A proline at the start of a helix marks this site on YsmB, an HTH-type transcriptional regulator from Bacillales. In the starting antibody Fv, heavy-chain side chains gather around its ring, while the light chain reaches a serine and a tyrosine on another helix. All structures and binding outcomes described here are computed predictions, not measurements.

Target sequence: MSERFPEYVIQIEQRLRQIAAIVRRKGRQLLDSYGITPPQFDALLILNREGTLTIGDLSNRLYLAYSTTTDLVDRLERAQLVARQRDHQDRRVVRVQLLPAGAELIERVLDARRAYLQRTLQHLEPEEHAQVLRVLDILYTHMEN

Starting Fv: VH: QVQLQESGPGLVKPSETLSLTCTVSGFSVSKSFWHWVRQAPGKGLEWLGVINKKRNTQYNTPFTSRLTISVDTSKNQFSLKLSSVTAADTAVYYCARMPSSGPDHWGQGTLVTVSS VL: EIVLTQSPDFQSVTPKEKVTITCRASQSVNILLHWYQQKPDQSPKLLIKHATTLESGIPSRFSGSGSGTDFTLTINSLEAEDAATYYCQQLKIVPYTFGQGTKLEIK

Folding the sequences together gives this model.
């Protein structure tokens, strides 16, 4: 049977999936210490990247039902990681804002991941760092269009 | 080396606004989380609030209507304003840097007395 | 809000003795708890972070233990310079509350 995919495509997909899983596991102990689930952390990351969002926008980004997203936001708000606010122009619209404590939690978890990567990358030559970054930037640019 | 120094009036009249400034040297004020903590004479430490790199704030619940923390990047400073003060607000006020692992630098503290 | 209760409030101790200070949280803070030392007319100084991790430059006679709701700061073989007030602080949920303090004096 002819290969549906070239071997390099199969290998790259496998390595991306495996590397992503490893990196995501770094910092899990910190998340557990805060009592924060992975979907809750993903919501914090989205708010950090995109700013204040409506619950509807957040629901779409998370691929979760509106009611599930509302429950998730309730948990984050009780933890003092986010705050709800009514929209300035339309008071029926509720927006979710990342609070300093939420930004701090993100920073701690990402720093744990980066510390792990730094230890791994120190075994590469400096030009290899640049090559990895160049290739990842090309992939990211084309994957998001 | 990072240093923090509080400054401001040592005496404030009741009902007026207490205003303090923390001058940061050896580090950019725009690159960290900045805290205010106070200590009434003979009492324990009380956390007041924090401002993050994007200038969002969180305040301790009793202070949410009276407290404002802000940053001035041109002077490399962050500030505290506490409105409608009473004698209960008499305390030593500390500024502190809090990186991701907790406060690691404190100012020397400045006593503010609220009195007629 | 999480209330931290320290014990004892005050202790008079002799040099070279082992000193134990406790901090109890009203709800779990996991390991997100710091210990500070404050000498008269000085700023607080971080001793222990995340319940057990000794801060750089702090003498090894200081140690921390515990998780969840019950935490202990231990000074093995007290020095005269350790006369101070000690505070715990939780970093799990805003407001980042402190314990009421434990004052150690030298006999």

Residues are numbered sequentially along each chain, which makes the proline target Pro100. Each variant is compared with the baseline, the best design up to that point.

## Heavy N52S

Replacing heavy Asn52 in CDR-H2 with serine is predicted to improve binding. Both side chains lie against target Pro100, and heavy Phe33 gives up its own contact with that ring. The smaller serine may fit more comfortably, though the contacts do not explain the gain. This variant becomes the baseline.

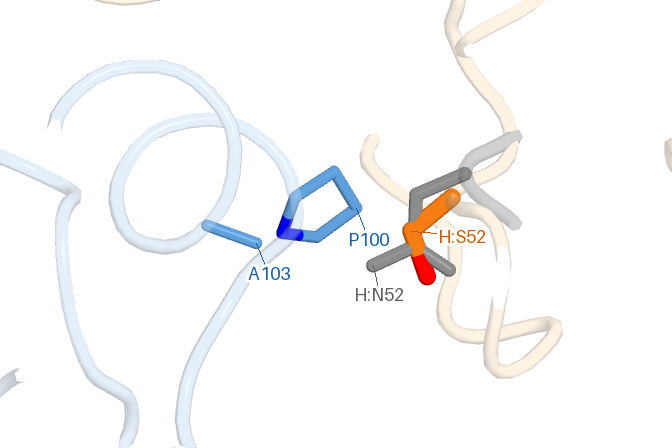
Heavy N52S is shown beside target Pro100 and Ala103, with the old side chain gray, the new one orange and target residues blue. Each close-up shows one of several predicted models, with close polar atoms joined by dashes; the text follows the consensus of the predictions, so the two can differ.

## Heavy K53Q

With glutamine in place of heavy Lys53, also in CDR-H2, predicted binding is about the same. Lysine forms a salt bridge with target Glu107, whereas the neutral glutamine only grazes it. The charge pair therefore seems to add little, as is common when water competes for both partners. The baseline keeps lysine.

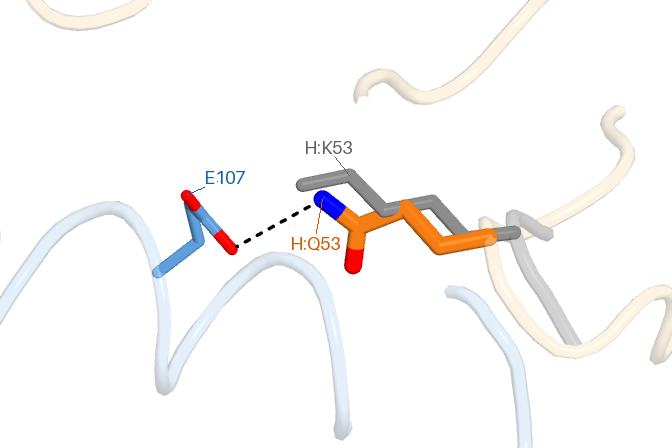
Heavy K53Q is shown with target Glu107.

## Heavy F33P

The modelled interaction gets weaker when heavy Phe33 in CDR-H1 becomes proline. The aromatic ring spans target Ala103, Glu104 and Glu107 along the helix, but proline reaches only Glu104. At target Gln80, light Val94 gains a backbone hydrogen bond and light Ile93 loses contact. Reduced coverage of the helix is the likely cost, and phenylalanine stays.

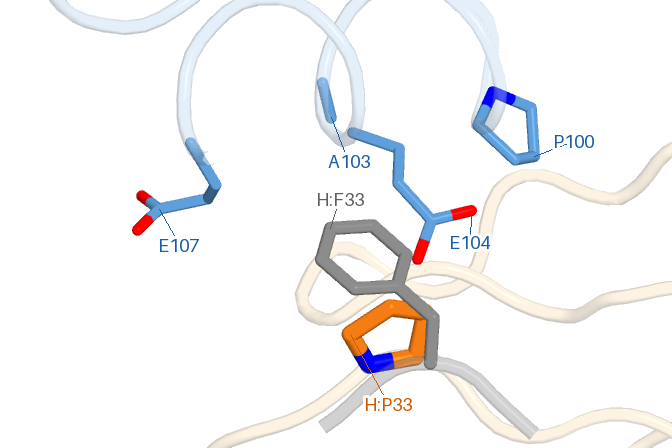
Heavy F33P appears with target Pro100, Ala103, Glu104 and Glu107.

## Light V94Q

Changing light Val94 in CDR-L3 to glutamine makes the Fv far less likely to bind, by the model. Valine rests against Gln80 in a target loop. The variant cannot be placed reliably on the target, so its contacts are unknown. A longer, polar side chain may be a poor match for the space valine fills. The edit is dropped.

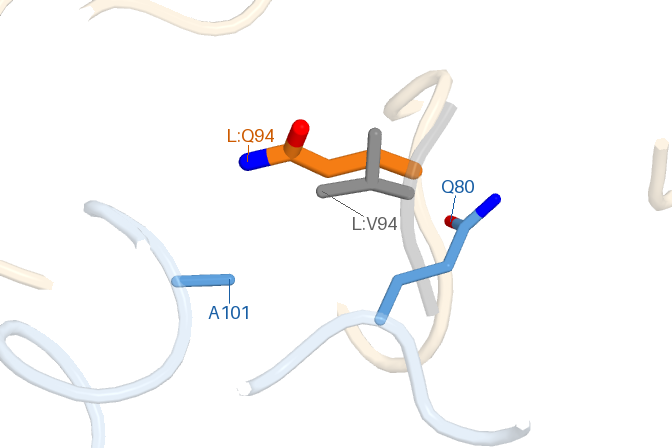
Light V94Q is drawn near target Gln80 and Ala101.

## Heavy V50Y

Tyrosine in place of heavy Val50 in CDR-H2 is predicted to impair binding severely. Valine makes a compact, nonpolar contact with target Pro100, while the variant has no dependable bound arrangement. Since other CDR-H2 residues already surround the proline, there is probably no room for a phenol ring. Valine is retained.

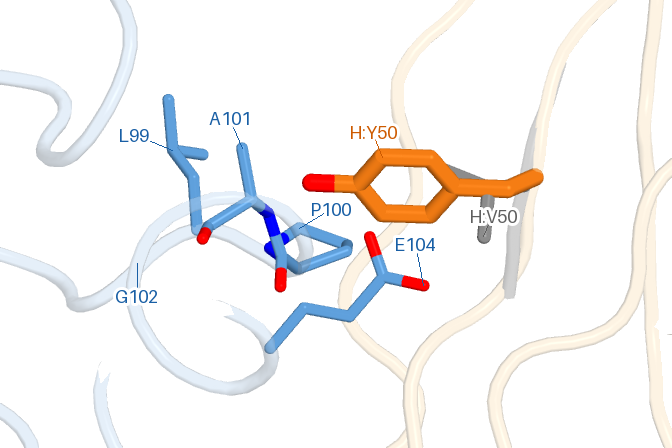
Heavy V50Y is laid onto the earlier design's pose, beside target Leu99, Pro100, Ala101, Gly102 and Glu104.

## Light V94G

Predicted binding is much weaker when light Val94 becomes glycine. The edit removes the side chain that touches target Gln80, and the variant's placement is too uncertain to read contacts from. Taken with the glutamine variant, this suggests that valine's compact, branched shape both fills space and steadies CDR-L3. The baseline is unchanged.

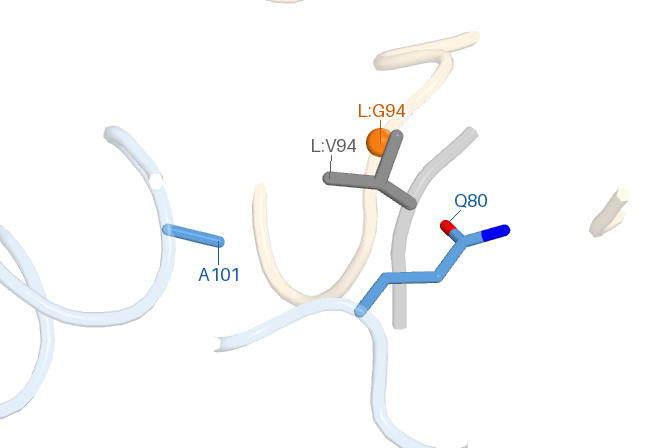
Light V94G is shown with target Gln80 and Ala101.

## Light N30G

The modelled interaction gets stronger when light Asn30 in CDR-L1 becomes glycine. Asparagine lies against target Ser33 and hydrogen-bonds to it, whereas glycine hardly reaches it. In exchange, neighbouring light Ile31 settles against target Gln29 and Leu30 and forms a hydrogen bond from its backbone to Ser33. Glycine's small size and flexibility plausibly let the loop sit closer to this helix. The edit joins heavy N52S in the baseline.

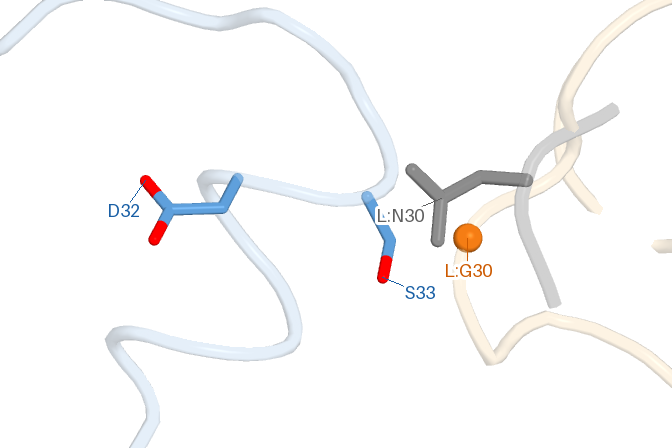
Light N30G appears beside target Asp32 and Ser33.

## Light L32R

Substituting arginine for light Leu32 in CDR-L1 is predicted to impair binding greatly. Leucine sits against target Ser33 and Tyr34. Arginine touches target Tyr34 and Leu105 and hydrogen-bonds to the Tyr34 backbone, but light Ile31 loses its packing and its backbone bond to the target helix. The long, charged side chain apparently makes its own contacts at the expense of the loop's fit. Leucine remains.

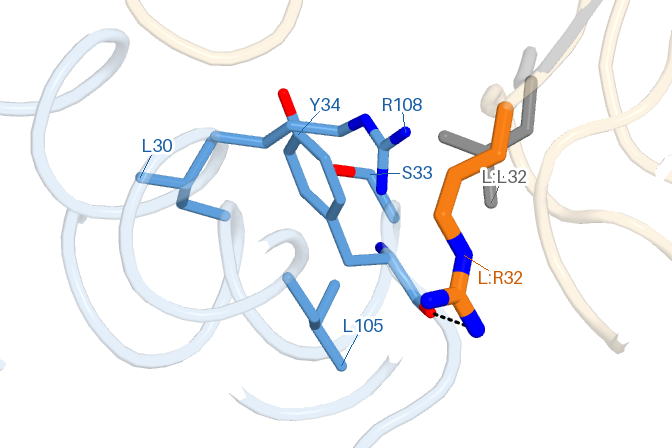
Light L32R is drawn among target Leu30, Ser33, Tyr34, Leu105 and Arg108.

## Light V29L

Exchanging light Val29 in CDR-L1 for leucine leaves the modelled interaction essentially unchanged. Either residue only brushes target Ser33, so a modestly larger nonpolar group probably has little bearing on the interface. The edit is not carried forward.

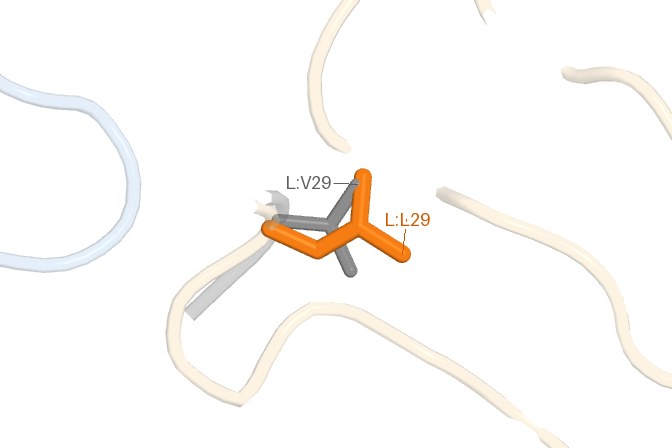
Light V29L is shown with no target residue close enough to be drawn.

## Light Y96R

With arginine replacing light Tyr96 in CDR-L3, the Fv is about as likely to bind, by the model. Tyrosine's hydrogen bond to target Glu104 becomes a salt bridge, but the new positive charge also lies near target Arg108. Light Ile93 loses contact with target Ala79, and light Val94 loses the backbone hydrogen bond it makes to target Gln80 in this baseline. The gain and the costs may cancel, and tyrosine is kept.

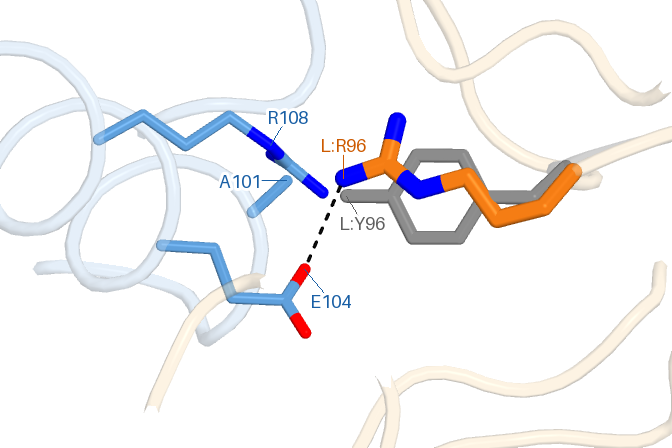
Light Y96R appears with target Ala101, Glu104 and Arg108.

## Heavy Q58M

Methionine in place of heavy Gln58 in CDR-H2 makes predicted binding far weaker. Glutamine lies along target Leu99 and Pro100 and hydrogen-bonds to the backbone of target Gln80 and Ala101. Methionine keeps that packing and touches Ala101, but has no amide to supply the bonds. Heavy Val50 also parts from target Pro100, and light Ile93 from target Ala79. The amide probably holds this region in register, and glutamine stays.

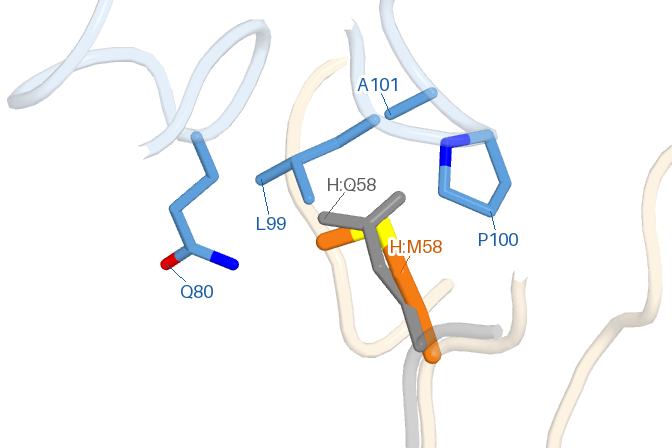
Heavy Q58M is shown with target Gln80, Leu99, Pro100 and Ala101.

## Light I31H

Changing light Ile31 in CDR-L1 to histidine is predicted to impair binding. The backbone bond to target Ser33 survives, but packing against target Gln29 and Leu30 gives way to a hydrogen bond with Gln29. Light His50 in CDR-L2 loses touch with Leu30 as well. A polar contact seems a poor trade for covering this leucine, and the baseline retains isoleucine.

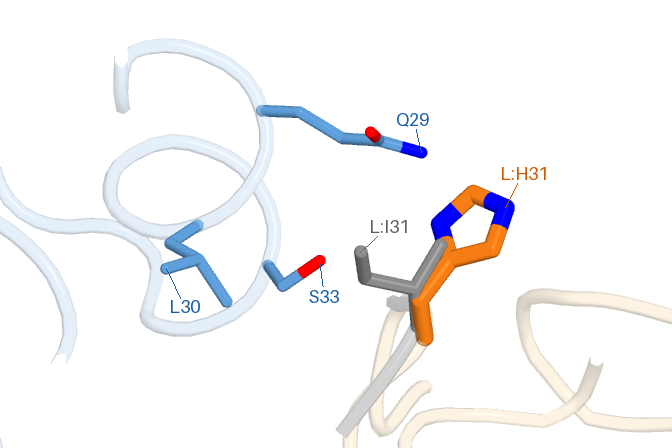
Light I31H is drawn beside target Gln29, Leu30 and Ser33.

## Light L32I

The Fv is less likely to bind, by the model, when light Leu32 becomes isoleucine. Both isomers contact target Ser33 and Tyr34, so the contacts leave the difference unexplained. Together with the arginine variant, it suggests that this position is sensitive to side-chain shape. The edit is set aside.

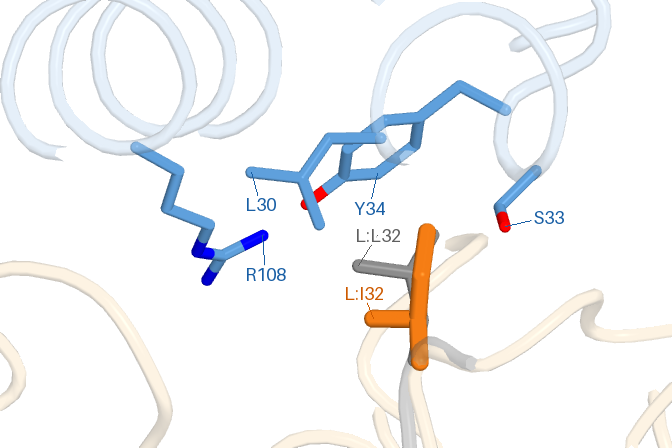
Light L32I appears among target Leu30, Ser33, Tyr34 and Arg108.

## Light G30M

The modelled interaction gets much weaker when light Gly30 becomes methionine. Where glycine scarcely meets target Ser33, methionine presses against Gln29, Leu30 and Ser33. Heavy Asn56 gains packing with target Gln97, as does light Leu32 with target Arg108. However, heavy His35 loses its hydrogen bond to target Glu104, heavy Ser100 leaves Arg108, and light Ile31 leaves Gln29. Bulk here appears to shift the whole Fv, consistent with glycine also outranking asparagine. Glycine stays.

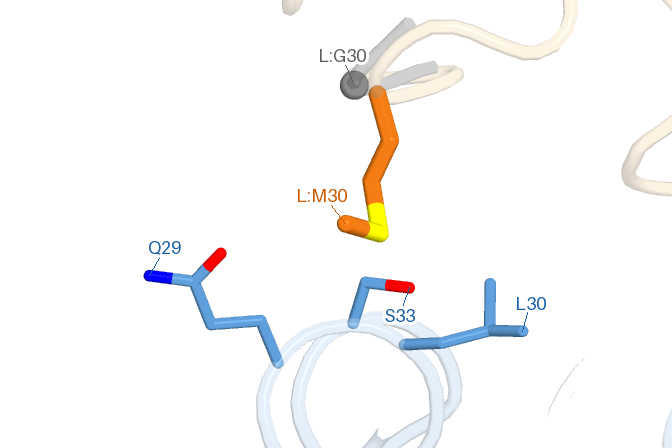
Light G30M is shown with target Gln29, Leu30 and Ser33, with the old binder laid onto the new pose.

## The design and its site

The best design overall carries heavy N52S and light N30G, and its predicted binding is far stronger than that of the starting Fv, with a confidently modelled interface.

Final Fv: VH: QVQLQESGPGLVKPSETLSLTCTVSGFSVSKSFWHWVRQAPGKGLEWLGVISKKRNTQYNTPFTSRLTISVDTSKNQFSLKLSSVTAADTAVYYCARMPSSGPDHWGQGTLVTVSS VL: EIVLTQSPDFQSVTPKEKVTITCRASQSVGILLHWYQQKPDQSPKLLIKHATTLESGIPSRFSGSGSGTDFTLTINSLEAEDAATYYCQQLKIVPYTFGQGTKLEIK

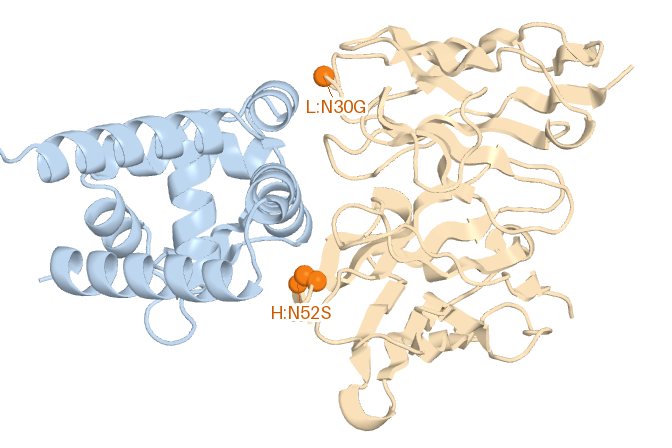
The whole final complex is shown with the target pale blue, the binder pale orange and the changes from the start, heavy N52S and light N30G, as orange spheres.

Around target Pro100, the predictions favor compact side chains, heavy Val50 and Ser52, together with the amide of heavy Gln58 bonded to the target backbone. The helix that follows suits the broad ring of heavy Phe33, and target Gln80 suits the short, branched light Val94. Along target Gln29 to Tyr34, they favor glycine at light position 30, followed by the nonpolar Ile31 and Leu32.

Charge pairing appears less important, since removing a salt bridge at heavy position 53 or adding one at light position 96 changes predicted binding little. The predictions argue against bulk at heavy 50 or light 30, proline at heavy 33, loss of the amide at heavy 58, and polar or differently shaped replacements at light 31, 32 and 94.